Researcher: How can a small helical binder cover a surface that mixes greasy aromatic side chains with a glycine-rich stretch of polar backbone? The target is a rhodanese-like domain-containing protein from Cyanophyceae.

Target sequence: MSQYADSSVLVDTQWLANHLNDPNVRIIEVDMSLEPYKNAHIPSAVFWNIFTDLLLPDLKMNWDAQAFEKLMARSGITNDTTVIAYGSYPGTGAWIFWLLKVFGHENARVLNGGYQKWKSEACPLLMRRLTLLMRSPAFKTLHFYAKLYLPITTILTHGL

The starting minibinder, 63 residues long: MKTKEEEKEEIKEILQKIASKSFLDLLFESYKNGSDILKDPDKFQKIEHKFLKYFEEILKILK

Backbone model:
Amino acid sequence: MSQYADSSVLVDTQWLANHLNDPNVRIIEVDMSLEPYKNAHIPSAVFWNIFTDLLLPDLKMNWDAQAFEKLMARSGITNDTTVIAYGSYPGTGAWIFWLLKVFGHENARVLNGGYQKWKSEACPLLMRRLTLLMRSPAFKTLHFYAKLYLPITTILTHGL
Amino acid sequence: MKTKEEEKEEIKEILQKIASKSFLDLLFESYKNGSDILKDPDKFQKIEHKFLKYFEEILKILK
């Protein structure tokens, strides 16, 4: 796996699974809509919308450094933060790694095998339980319990 | 009259725009057409590594 990419750039799924609570690591899910993220995401991952956070309305890349710095700041990224991005499409992690380097953020790494390998190895996911809660005759009762556990956990695991 | 350093920076900016556009074009095409590579971890990983090598080469071209 290090033949074509610098091995210091790639992180394995087991390494990331063991560092999900590392305050010096920030995981970013990058996709075209919020729905995949809401269905399931790597714990502690913050969501970036390609269209509204990275592109201009004409679908060209937004090269404004101040806009990118604001995006990083609201994601809890400082100069010392190692950023690891993934998305539903192959190449997303590599693309964000490259953007980070272009904008001067050197602490960027790529999840080896991306989101698909993470899922195929049954690594931790924070998952929506909406189907059970919405279809059950006891939906209001289960929804109350989900609000106590899932929304609170989600709020606490999403950075400022 | 542009200096050599100004020409190098302009070329770098052009390459950066081309590289980002190339990824976005493939991402949008994959979204529109659907692809089994999105569900196959081995194919997904191979494509991810090719993009990583591609972007690393772009980072190195002018320095």

Modeller: Burying nonpolar surface generally favors association, while polar groups that lose their water need new partners. Every structure and outcome here is computed, so each verdict reflects a predicted interface rather than an experiment. Each mutant is compared with the baseline, the best design so far.

Researcher: What does F23Y/E48P do to the binder?

Modeller: It is predicted to bind far worse, with no reliable placement on the target. Binder F23, in helix 1, lies against target G91, T92 and W95, while E48, in helix 2, hydrogen-bonds to the backbone of target G91, G93 and A94. Proline cannot replace those bonds and may distort the helix, and tyrosine adds a hydroxyl that may be hard to bury. Either could be responsible.

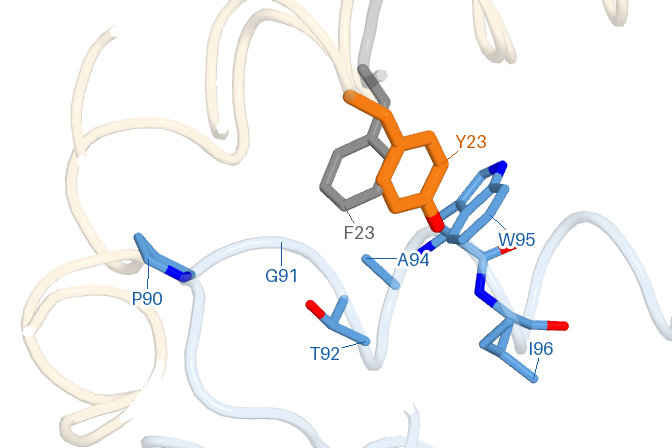
F23Y overlaid on the baseline pose near target G91, T92 and W95, with the old side chain gray, the new one orange and target residues blue. These views use one predicted model apiece and draw its polar contacts as dashes; only those that persist from model to model count as bonds in the text.

Researcher: And A19L/K39N?

Modeller: Predicted affinity is lower. In helix 1, leucine meets target W98 as alanine does, and position 39 still only grazes target Q116. Binder E56 gains contact with target F97, but binder S20 loses its hydrogen bond to target W95, and binder I58 leaves W98. The larger leucine may crowd its neighbors.

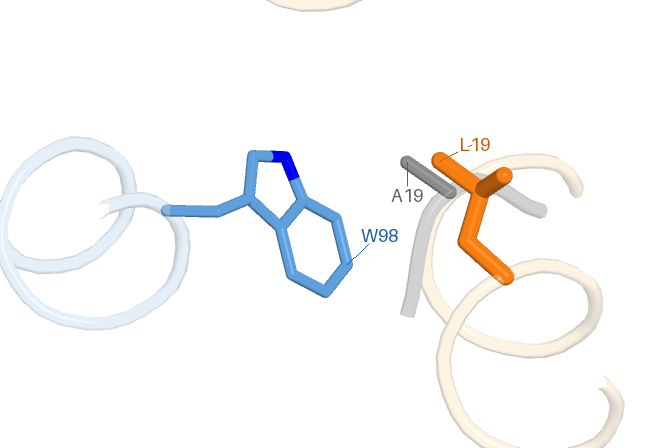
A19L beside target W98.

Researcher: What about Y31M/F44M?

Modeller: Predicted binding is about the same, so the baseline stays. Binder M31 keeps the tyrosine's partners, target M32 and Y89. In helix 2, M44 retains target P90 and Q116 but gives up S88, Y89 and G114. Gains elsewhere, such as binder F28 meeting target L59, may compensate.

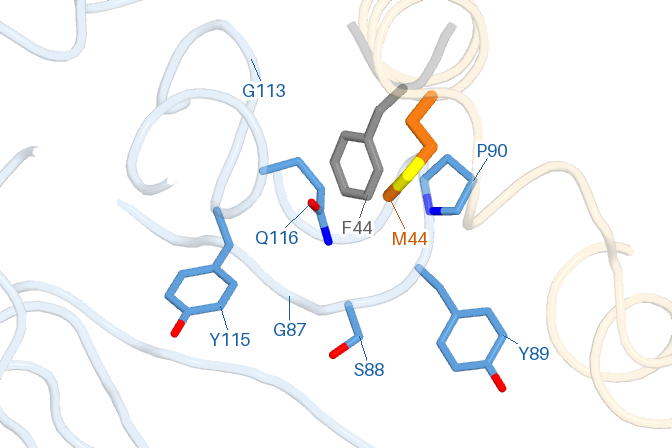
F44M near target S88, Y89, P90 and Q116.

Researcher: How does F28Y/F44L/E48D/E56A fare?

Modeller: This mutant is a far poorer predicted binder, and its position is unresolved. In the baseline, binder F28 rests on target M32 and F51, F44 covers the target loop around P90, and E56 skims target V9 and F97. Aspartate at 48 may be too short for the backbone hydrogen bonds, though both phenylalanines change as well.

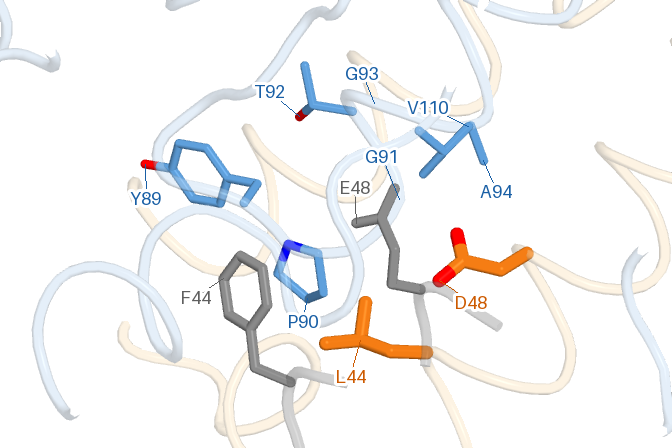
E48D and F44L overlaid on the baseline pose near target P90, G91, G93 and A94.

Researcher: And E48D/E56Q?

Modeller: It is predicted to bind far more weakly, again without a dependable pose. Because binder E56 is peripheral, suspicion falls on E48D, although it is not isolated. Aspartate keeps the charge but is one methylene shorter, which suggests that reaching the backbone at the start of the target's helix matters.

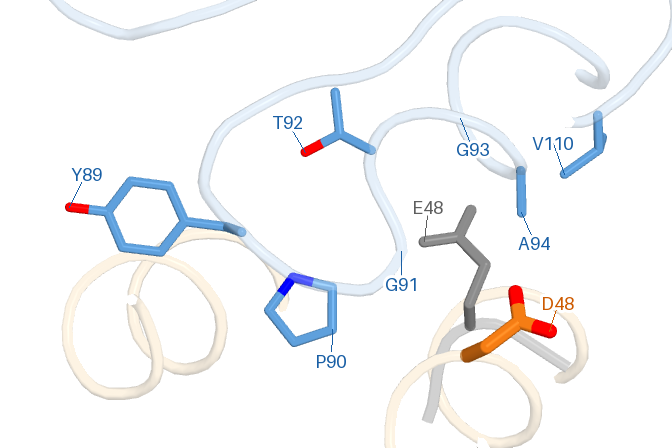
E48D overlaid on the baseline pose beside target G91, G93 and A94.

Researcher: What happens with L24K/K39A/F44W/E48Y?

Modeller: Predicted affinity is much lower, and no clear complex emerges. Lysine puts a charge where binder L24 touches the nonpolar target L55 and W95. Tryptophan adds bulk by target P90, and tyrosine removes the carboxylate at 48. Any of these seems a likelier cause than trimming the outlying K39.

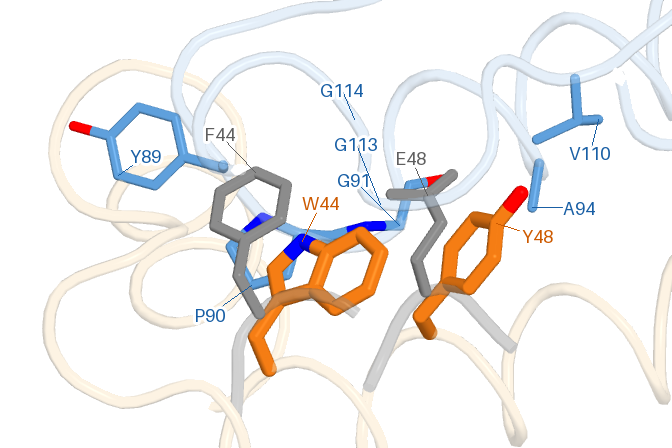
F44W and E48Y overlaid on the baseline pose near target Y89, P90, G91 and V110.

Researcher: What does L38E do?

Modeller: It is predicted to bind better and becomes the baseline. At the end of helix 1, glutamate keeps the leucine's contact with target P90 and its backbone hydrogen bond to target Q116, but leaves Y89. Binder Y31 also leaves Y89, while binder F28 gains target L55 and binder I37 gains target S88. A charged side chain may suit this edge better, but the contacts do not clearly explain the gain.

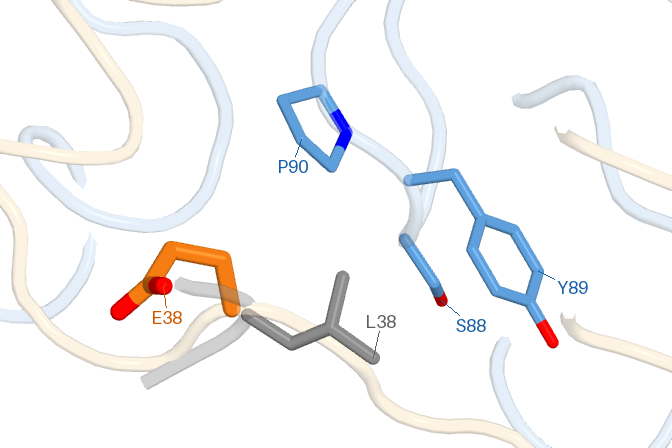
L38E beside target S88, Y89 and P90.

Researcher: How about L52K/E56Q?

Modeller: That pair is expected to hurt badly, leaving no trustworthy pose. Binder L52 sits in a hydrophobic patch of target A5, V9, L10, A94, F97 and V110, and binder E56 touches F97. Burying lysine's charge there is probably costly, although E56Q may contribute.

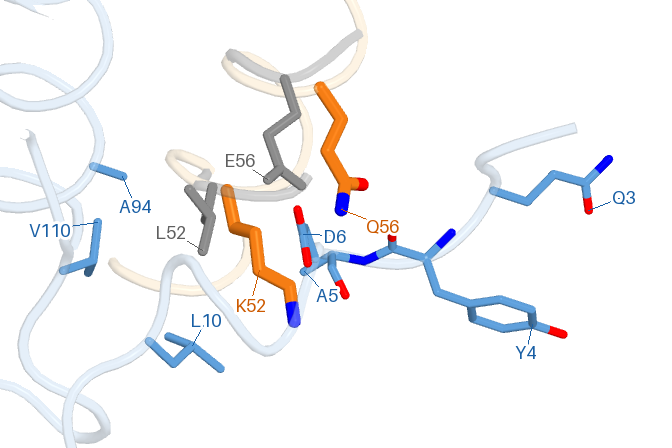
L52K and E56Q overlaid on the baseline pose near target A5, L10, A94 and V110.

Researcher: And Y31V?

Modeller: Predicted affinity is essentially unchanged, and the edit is not kept. Valine holds target M32 and picks up Y89, while binder F28 loses target L55. Together with the earlier methionine, this suggests that position 31 does not need a ring.

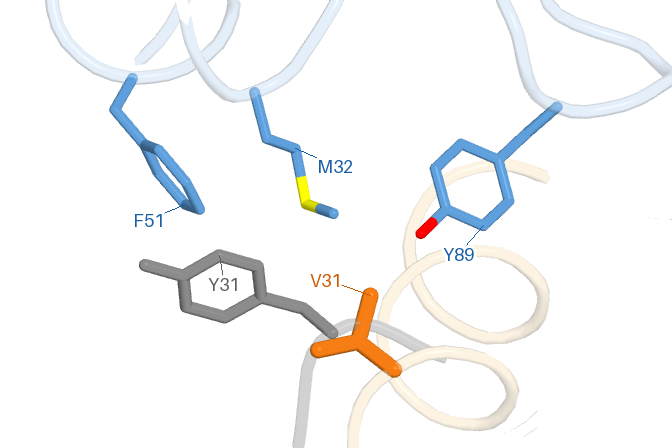
Y31V near target M32, F51 and Y89.

Researcher: What comes of L24M/F28H/P41R/K60G?

Modeller: The mutant is predicted to bind much worse and cannot be placed with confidence. Binder L24 normally meets target L55 and W95, F28 meets target F51 and L55, and P41 meets target Q116 and S120. Histidine may be too polar for its patch. Binder K60 has no lasting contact, but glycine there could destabilize helix 2.

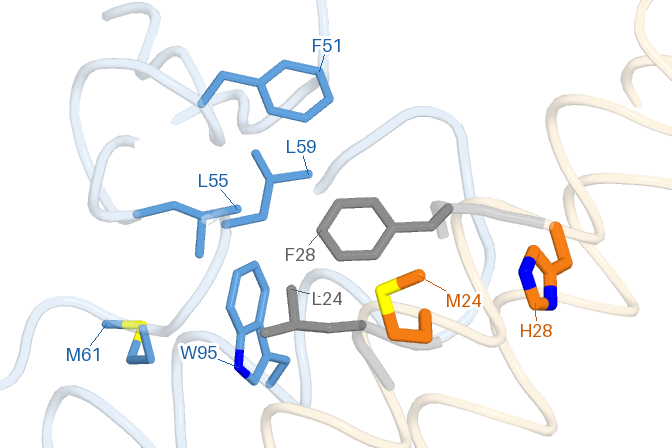
L24M and F28H overlaid on the baseline pose near target F51, L55 and W95.

Researcher: What about E48P/L62I?

Modeller: Predicted affinity is far lower, with no settled pose. Binder L62 only brushes target V102, so proline at 48 is the likelier cause. Every mutant replacing E48 so far fares similarly, consistent with a need for its backbone hydrogen bonds, though each carries other edits.

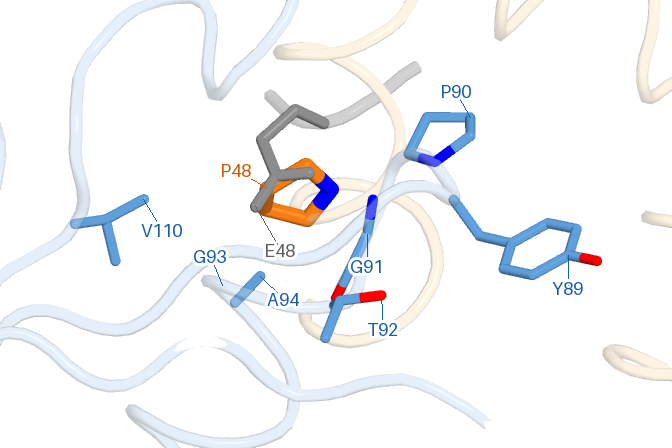
E48P overlaid on the baseline pose beside target G91, G93 and A94.

Researcher: And S35F/P41Y/Q45H/E57N?

Modeller: It is a poorer predicted binder, and the pose moves. Binder F35 gains packing against target Y89 and P90, Y41 keeps target Q116 but not S120, and position 57 stays out of contact. H45 loses the glutamine's hydrogen bond to target N112 and its contact with G113, and binder E38 loses its backbone bond to Q116. The added rings may displace the binder.

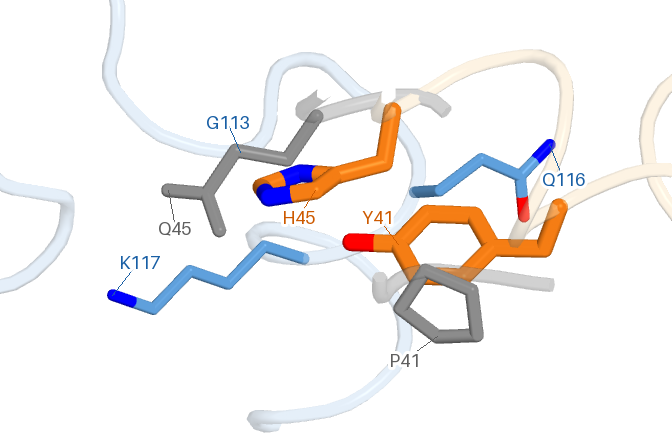
P41Y and Q45H near target G113, Q116 and K117, with the old binder overlaid on the new pose.

Researcher: How does Q16K/I58L do?

Modeller: It is predicted to bind more tightly, so both edits join L38E in the baseline. Binder Q16 touches only target W63 in the preceding baseline, whereas lysine also reaches W98 and V102. Binder L58 stays on W98, as isoleucine does. Lysine's long chain and positive charge can both suit tryptophan rings, but either edit could supply the gain.

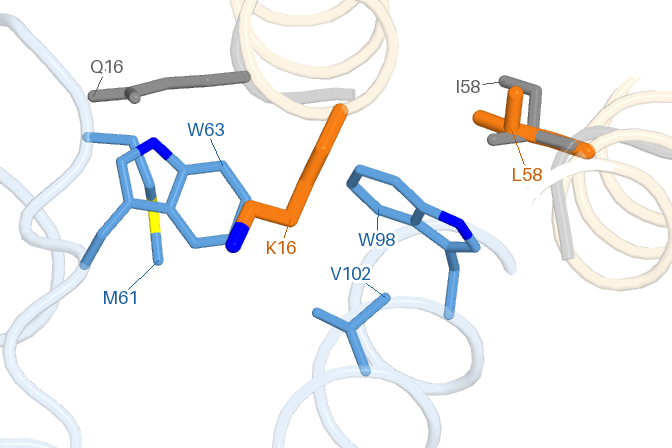
Q16K and I58L near target W63, W98 and V102.

Researcher: What about L27W/L62M?

Modeller: There is little change in predicted binding, and the baseline stands. Binder W27 keeps target M32 and Y89 and adds D31, I50 and W95, while M62 stays on target W98. Touching more of the target does not necessarily raise predicted affinity.

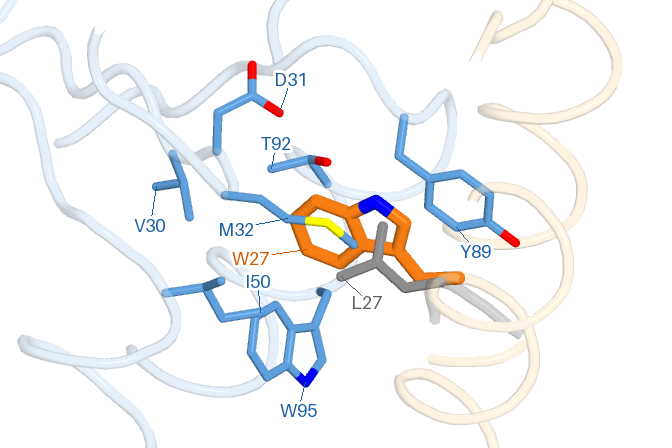
L27W among target D31, M32, I50, Y89 and W95.

Researcher: And F23V/F28A/P41D/L62I?

Modeller: These edits are expected to hurt greatly, and the binder shifts. V23 keeps target W95 but loses Y89 and G91, A28 no longer reaches target M32 or F51, and I62 scarcely meets target W98. Binder D41 gains hydrogen bonds to target Q116 and S120, which apparently cannot offset the lost packing.

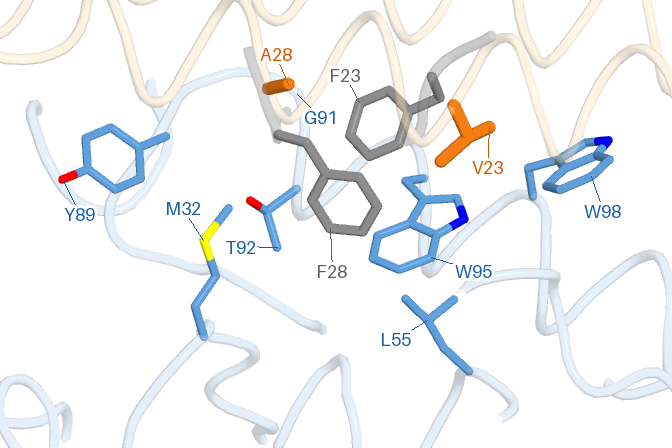
F23V and F28A near target M32, Y89, G91 and W95.

Researcher: What does S20T/Q45M/H49A/I61L do?

Modeller: Predicted affinity is higher, and all four edits are kept. Binder position 20 moves from target W63 and W98 to M61. Positions 45 and 49 give up their hydrogen bonds to target N112, with M45 lying against target G113 and K117, and A49 trading target L10 for Y4. Binder L61 has no stable contact, while binder F23 and L27 both gain target I50. Better nonpolar packing may outweigh the lost bonds, but no single edit can be credited.

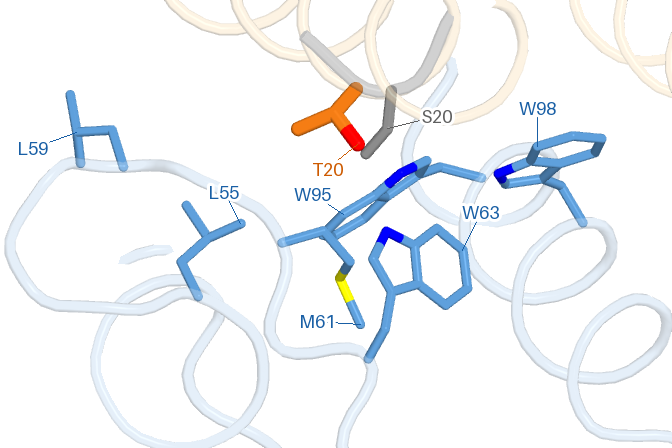
S20T near target M61, W63 and W98.

Researcher: Which design is best overall?

Modeller: The one carrying Q16K/S20T/L38E/Q45M/H49A/I58L/I61L. It is predicted to bind far better than the start, with a confidently modelled interface.

Its sequence: MKTKEEEKEEIKEILKKIATKSFLDLLFESYKNGSDIEKDPDKFMKIEAKFLKYFEELLKLLK

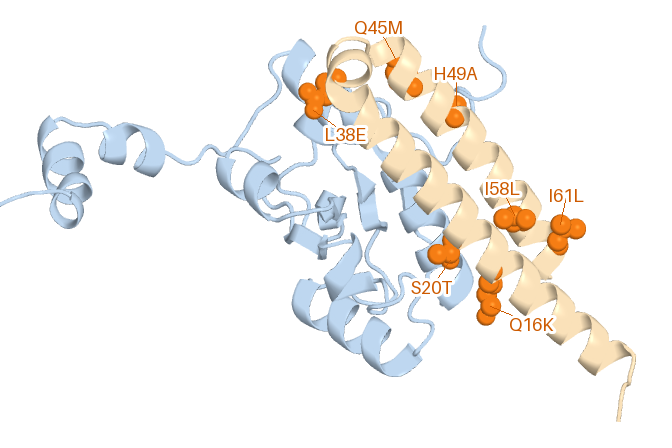
The final complex, with the target pale blue, the binder pale orange and side chains that differ from the start as orange spheres.

Researcher: So what does this target want from a binder?

Modeller: The predictions favor a polar anchor surrounded by nonpolar packing, though most evidence comes from combined edits. The anchor is glutamate at binder position 48, long enough to reach the backbone of target G91, G93 and A94. Around it they favor phenylalanines at 23 and 28, against target W95 and F51, and leucines at 24 and 52, against target L55 and the patch around L10. Binder F44 covers the target's P90 loop, while K16, a small A19, F55, L58 and L59 surround target W98.

Binder positions 27, 31 and 44 tolerate some other hydrophobic side chains, 38 favors glutamate over leucine, and the hydrogen bonds from 45 and 49 appear dispensable. The predictions argue against shortening or replacing E48, putting charge at 24 or 52, shrinking the rings at 23 and 28, or introducing proline or glycine within helix 2.